Editing a minibinder against an Actinoplanes flavoprotein

The target is a flavoprotein domain-containing protein from Actinoplanes: MTDQLLLVVCAATPLRRIGELIDLLQARRWQVTVLATPSAASWPFLGDVAERTGRPLLHRMPLPDEPWPALTPDAVLVAPATFNTLNKWATGVNDNLAVGLLNEYLSGDLPIVAAVHVKPELAAHPAFAGNLAVLRAAGVRLTAPHPFTWQPAIDLLPSSGTT

The starting binder is a helical miniprotein of 90 residues: SAKEALKEFFEEFIEELKGAEQKDVKKLFKKYKKKLEKIQKKYKLELASPEVQMLLRGMYDVLDNLEHVEIKELIEVLEAFAKEFDKELS

Structure prediction before any mutation:
Amino acid sequence: MTDQLLLVVCAATPLRRIGELIDLLQARRWQVTVLATPSAASWPFLGDVAERTGRPLLHRMPLPDEPWPALTPDAVLVAPATFNTLNKWATGVNDNLAVGLLNEYLSGDLPIVAAVHVKPELAAHPAFAGNLAVLRAAGVRLTAPHPFTWQPAIDLLPSSGTT
Amino acid sequence: SAKEALKEFFEEFIEELKGAEQKDVKKLFKKYKKKLEKIQKKYKLELASPEVQMLLRGMYDVLDNLEHVEIKELIEVLEAFAKEFDKELS
Repeated sequence: MTDQLLLVVCAATPLRRIGELIDLLQARRWQVTVLATPSAASWPFLGDVAERTGRPLLHRMPLPDEPWPALTPDAVLVAPATFNTLNKWATGVNDNLAVGLLNEYLSGDLPIVAAVHVKPELAAHPAFAGNLAVLRAAGVRLTAPHPFTWQPAIDLLPSSGTT
Repeated sequence: SAKEALKEFFEEFIEELKGAEQKDVKKLFKKYKKKLEKIQKKYKLELASPEVQMLLRGMYDVLDNLEHVEIKELIEVLEAFAKEFDKELS
């Protein structure tokens, strides 16, 4: 039995290569559940995710009489993490399933890594730097936004199935 | 047809991006957002399948938010959308 990873995906161009990230995580023995922000779910790159992970792609709030998904992750990876999602998360905006769960996770001891994908001019904005500081203070490990590759975020995750 | 209109939409949009400089992307996005709105209205795409409606939302998200993305990456994103629209409108 492998450790559970919740992979939160956002609407940015690296999403074109999300299969590569899933493969890398599975090579590290993670059981991956993918949760898409509303914008990411509307992009044409997630069609094979459920087959690739063997688990349903999560992207919307359950209807009132639907069961909530049973999520007991051992770690969370937000990748790619966009300017919009990072700002919502740092300020406690709670307008979709993905950000709602991310907000809930900040108060616990769950390992959380964010693969930051934000252009340099926005990454330098003082309001954004302050929001990243909030997330760091809450225990989120953040990658440098440039150059963007998957591996730095993967390296920040705990080892799956280890002591 | 909606299929033909969207095929032409993407072909024109991609061609203009290939010839554009990065500073012009915002202007092109405004132009093509208006064109997409006209196609949606003419063919009543808000009444189309859930798959087509989801692709429309994704395209508006691109047009509203990705003007800062490098042109060659934008072309790849648009090519992916074009392929999926063509498939879903068959």

The site on the target mixes helices and loops. T13, R16, R17, S39, A41, S42 and L122 lie in helices, while A11, A12, W43, P44, F45, H117 and K119 lie in loops. All structures and binding outcomes here are computational estimates, and none has been measured. Each design is made from the best one so far, called the reference, and is compared with it. Edits always refer to the binder.

The first design carries F81L, in helix 4. The starting binder has no reliable placement on the target, so F81 has no partners we can name. Predicted binding is weaker with leucine. The placement stays uncertain, leaving no contacts to explain the cost of trading an aromatic ring for a smaller aliphatic side chain.

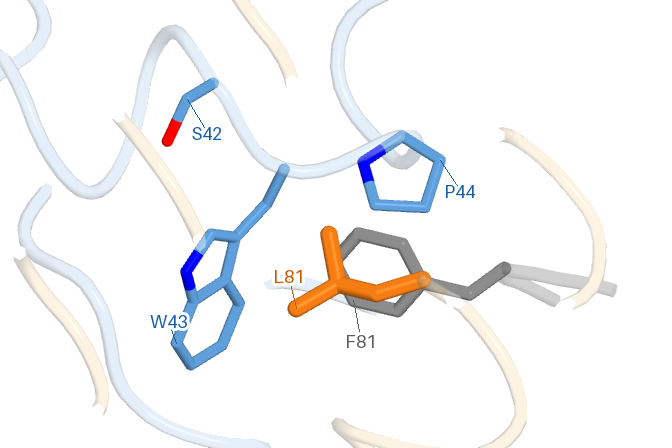
F81L near target S42, W43 and P44, with the old side chain in gray, the new one in orange and target residues in blue. These views use one predicted model apiece and draw its polar contacts as dashes; the text counts only contacts that most of the models share.

Next, D61N removes a negative charge from helix 3 while A80L adds bulk to helix 4. Neither original residue has assignable contacts. The pair is inferior by the score. This binder also fails to settle on the target in the model, and the loss cannot be pinned on either edit.

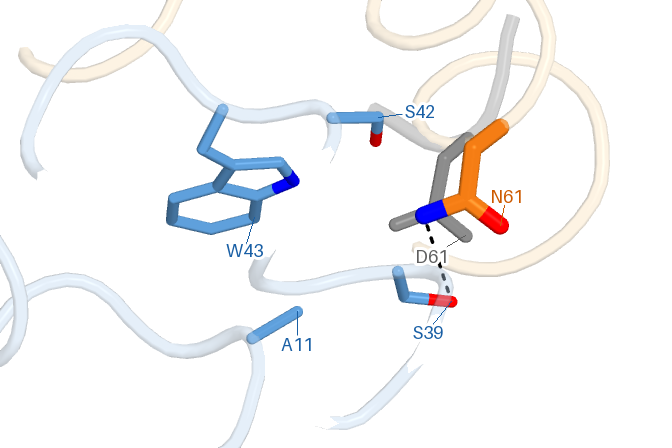
D61N shown with target A11, S39, S42 and W43.

V77I adds one carbon to a branched hydrophobic residue of helix 4, whose partners are likewise undefined. Predicted binding is essentially unchanged, and the reference keeps valine. The similarity of the two side chains may be why, though there is still no dependable interface to inspect.

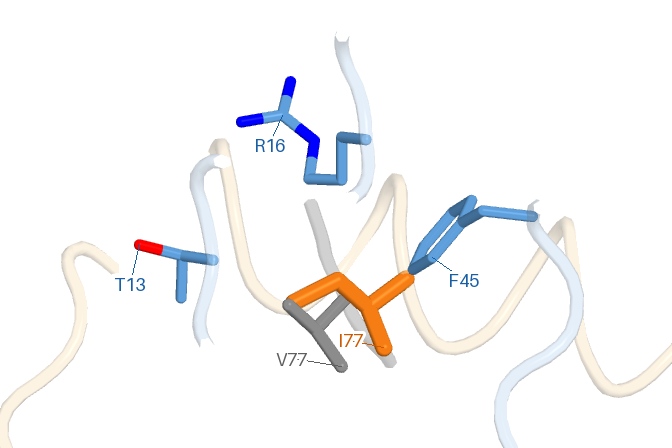
V77I with target T13, R16 and F45.

Also in helix 4, E76D shortens an acidic side chain and A80R replaces a methyl group with a long, positively charged one. What E76 and A80 touch in the reference is unclear. Together the edits are predicted to be damaging. The docking remains doubtful, so the structure offers no reason, and either edit could be responsible.

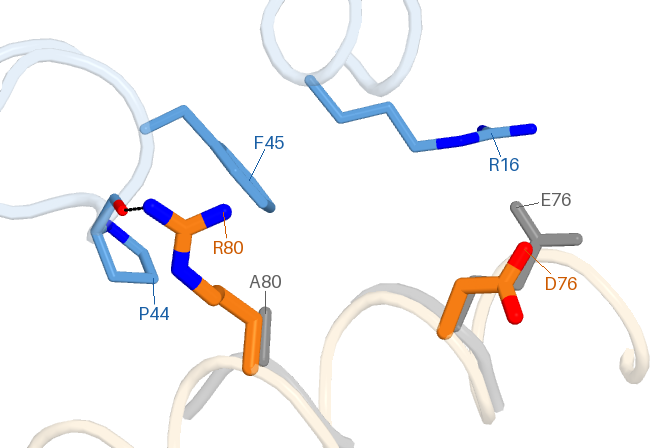
A80R and E76D alongside target R16, P44 and F45.

E73A trims another helix 4 glutamate, again without established partners, to a methyl group. This is expected to reduce affinity. The charge or reach of glutamate may be useful here, but the edited complex is too uncertain to show it.

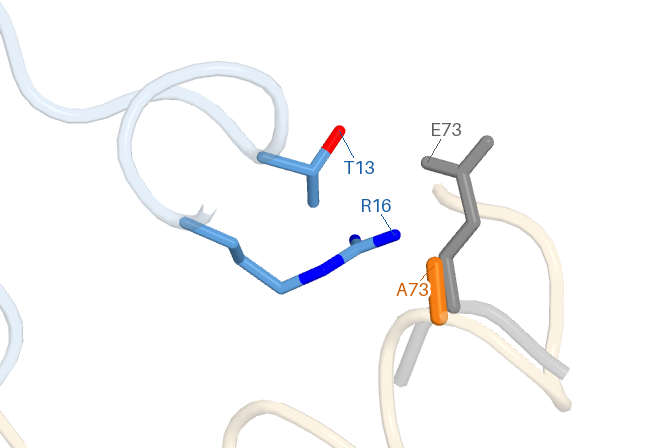
E73A shown with target T13 and R16.

The following design pairs E73M, which keeps a long side chain but drops the charge, with H68A in the loop between helices 3 and 4. Contacts cannot be read for either old residue. Predicted binding is weaker, and no clear binding mode emerges. Both designs lacking the carboxylate at 73 have lost ground, although H68A could contribute to this result.

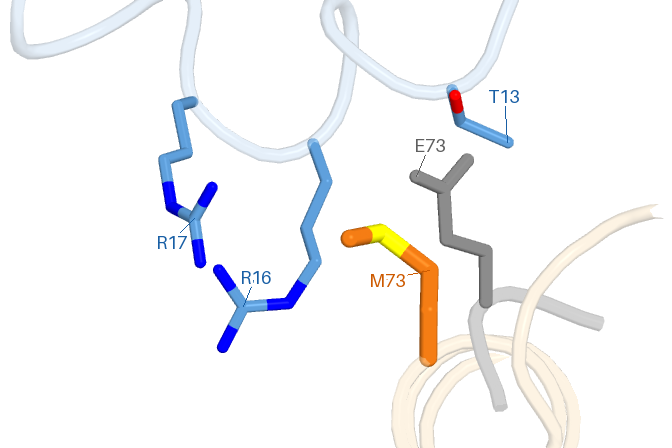
E73M with target T13, R16 and R17.

Back in helix 3, D61E keeps the charge of an aspartate with undetermined neighbours and moves it one methylene farther out. The design is inferior to the reference by the score. Its position on the target is unresolved, but the result suggests that a negative charge alone is not enough at 61.

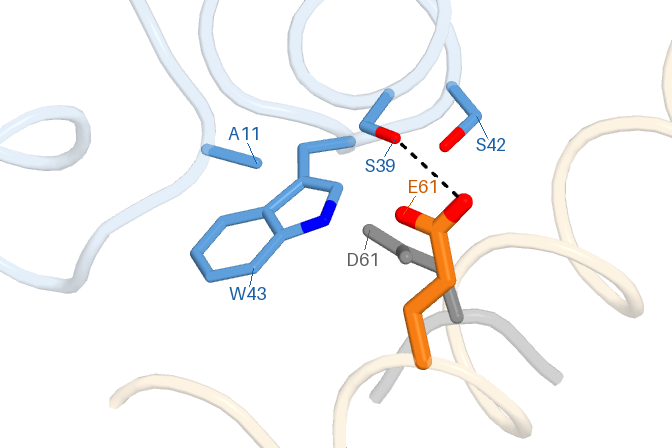
D61E alongside target A11, S39, S42 and W43.

D61T puts a short, neutral, branched residue in place of that same aspartate. The edit is predicted to be damaging, again without trustworthy contacts. Taken with the glutamate and asparagine designs, it hints that both the length and the charge of aspartate matter. The starting sequence is still the reference.

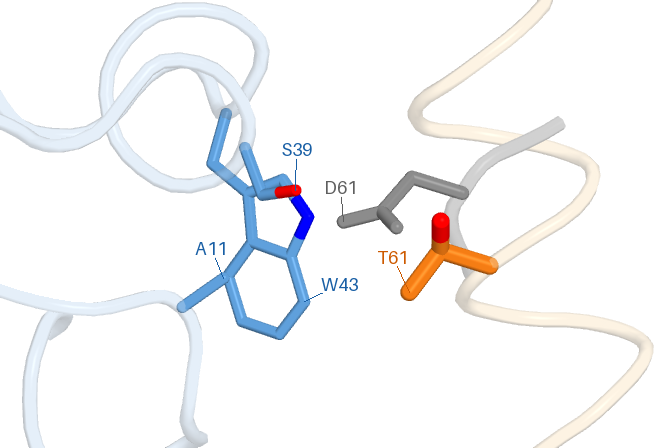
D61T shown with target A11, S39 and W43.

L66H replaces a leucine in the loop after helix 3, with no defined target partner, by a small polar ring. Predicted binding is stronger, and this design becomes the reference. The binder now takes up a credible position, with its H66 lying against target W43. An imidazole can rest on an indole while still offering nitrogens for hydrogen bonding, which plausibly suits this spot better than a purely hydrophobic side chain.

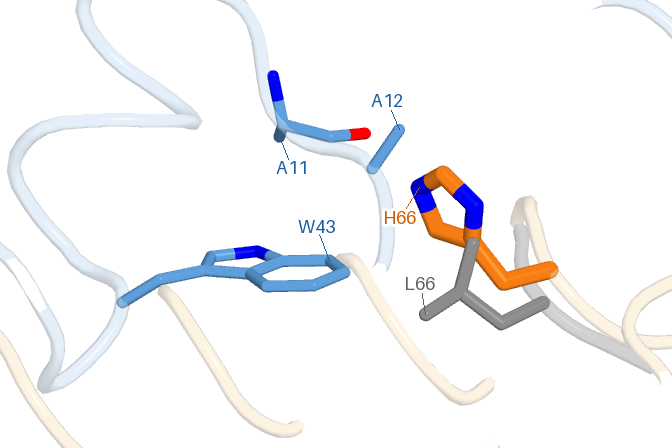
L66H with target A11, A12 and W43.

H66F exchanges the histidine that lies against target W43 for a larger, nonpolar ring. The change is expected to reduce affinity, so H66 stays. With phenylalanine the model no longer places the binder reliably. Since neither leucine nor phenylalanine matches histidine, its polarity or compact shape probably matters more than aromaticity or hydrophobicity alone.

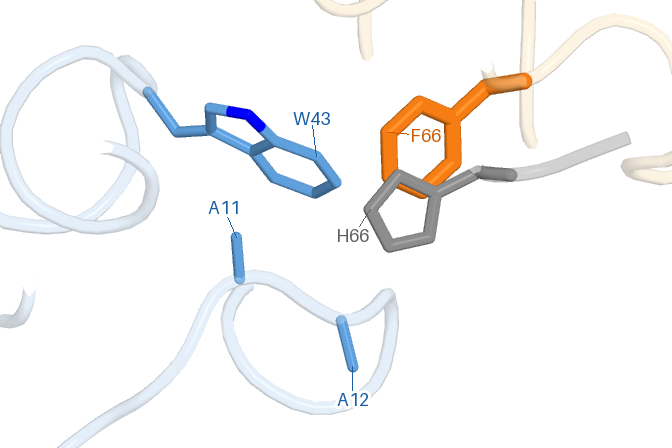
H66F with target A11, A12 and W43.

Farther along the loop, H68D puts an acid where the binder's histidine touches target K119. The edit is predicted to be tolerated, with no real gain, and is not carried forward. D68 keeps the contact and adds a salt bridge to K119. An ion pair with a flexible lysine often does little more than repay the cost of displacing water, which may be the case here.

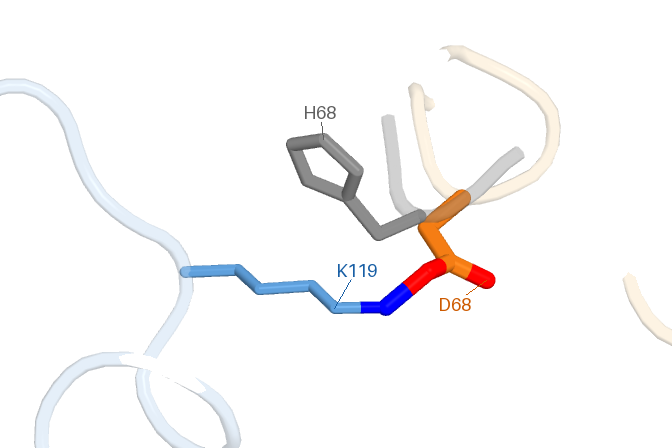
H68D beside target K119.

The next design combines H66R in the loop with F81W in helix 4. In the reference, H66 contacts target W43, and F81 rests against target W43 and P44. The combination is inferior by the score, and the binder's placement becomes uncertain again. Both edits enlarge side chains that meet the same tryptophan, so crowding is possible, but this design cannot separate their effects.

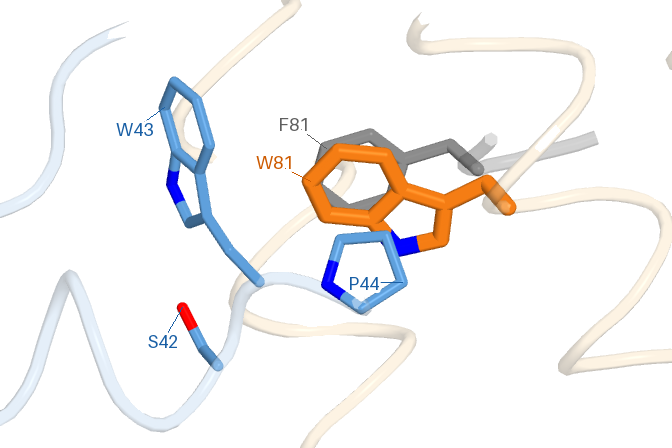
F81W shown with target S42, W43 and P44.

H68D now returns together with its loop neighbour V69E. Before the edits, H68 touches target K119 and V69 leans on target T13. Predicted binding is much stronger, and both edits join H66 in the new reference. E69 still lies against T13, but it also hydrogen bonds to that residue's backbone and side chain and to target H117. D68 contacts K119, this time without a salt bridge, and elsewhere binder D61 gains a hydrogen bond to target S39. Because H68D alone changed little, V69E is the likely source of the gain, although the two may cooperate. A glutamate can reach polar groups that valine has no means of bonding to, and it probably anchors the loop by linking two separate stretches of the target.

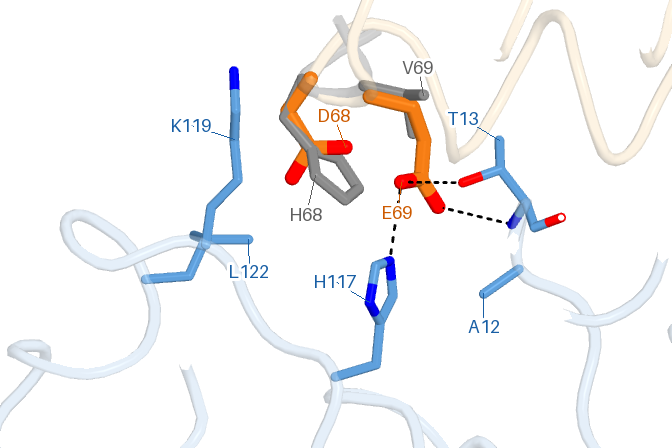
V69E and H68D with target A12, T13, H117, K119 and L122.

M54Y in helix 3 is then paired with E76D in helix 4. M54 sits against target S42, while E76 lies along target R16 and forms salt bridges to both R16 and R17. The pair is predicted to be severely damaging and is dropped. Y54 touches target A41 and S42 and hydrogen bonds to the A41 backbone. D76, however, keeps only R16, and binder E73 loses both its hydrogen bond to target T13 and its packing against R16. Aspartate may be too short to span the two arginines, or the bulky tyrosine may shift the binder. E76D has appeared in two losing designs but never alone, so the cause remains open.

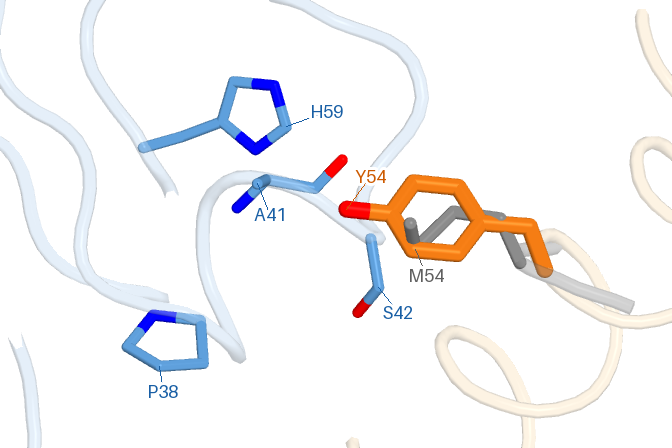
M54Y alongside target P38, A41, S42 and H59.

F81W on its own enlarges the helix 4 ring that rests on target W43 and P44. It is expected to reduce affinity, and phenylalanine stays. W81 touches the same two residues, but contacts change elsewhere. Binder D68 and E73 gain salt bridges to target K119 and R17, respectively. Meanwhile the reference's hydrogen bonds from binder D61 to target S39, from H66 to the target A11 backbone, and from E73 to target T13 are lost. The larger ring probably nudges the binder out of register, and the new ion pairs do not appear to compensate.

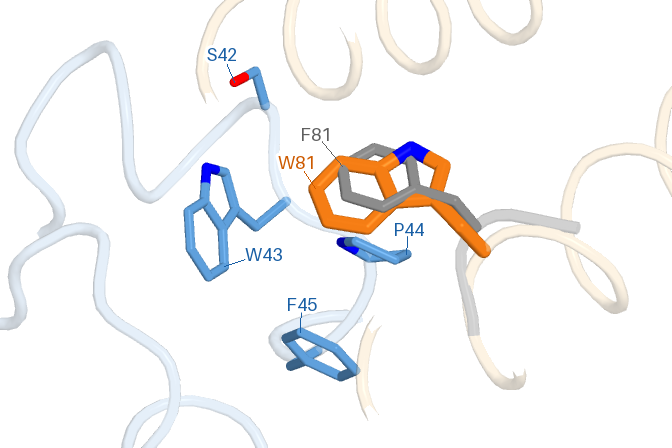
F81W with target S42, W43, P44 and F45.

The best design overall carries L66H, H68D and V69E. Its interface is modelled with confidence, and its predicted binding is far stronger than that of the start. Its sequence is: SAKEALKEFFEEFIEELKGAEQKDVKKLFKKYKKKLEKIQKKYKLELASPEVQMLLRGMYDVLDNHEDEEIKELIEVLEAFAKEFDKELS

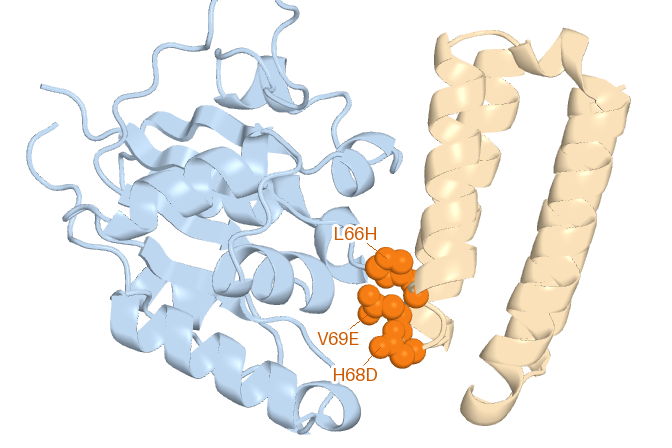
The whole final complex, with the target in pale blue, the binder in pale orange and the side chains that differ from the start as orange spheres.

Against this target, the predictions favor a polar binder loop that makes well-placed hydrogen bonds. Position 66 does best with histidine, which in the final model lies on target W43 and bonds to the A11 backbone, something the side chains of leucine and phenylalanine cannot do. Position 69 favors glutamate, reaching target T13 and H117, at least with aspartate at 68. Position 68 itself, beside target K119, did about equally well with histidine or aspartate when changed alone.

Around that loop, the predictions favor keeping the acids of the helices at their original lengths. Binder D61 hydrogen bonds to target S39 and W43, E73 engages target T13 and R16, and E76 bridges target R16 and R17. The hydrophobic stretch of target W43, P44 and F45 is covered by binder V62, V77, A80 and F81, with E84 also touching P44, while binder M54 and R57 rest on target S42. Phenylalanine is preferred at 81 over both leucine and tryptophan. The evidence at 61, 73, 77 and 80, and for leucine at 81, comes from designs without a settled placement, and 54, 76 and 80 were changed only in pairs, so those preferences are less certain.

The predictions argue against a nonpolar residue at 66, extra bulk against target W43, and neutralizing or resizing the helical acids. They also give little reason to chase an extra salt bridge, particularly when it comes at the expense of hydrogen bonds to target A11, T13 and S39.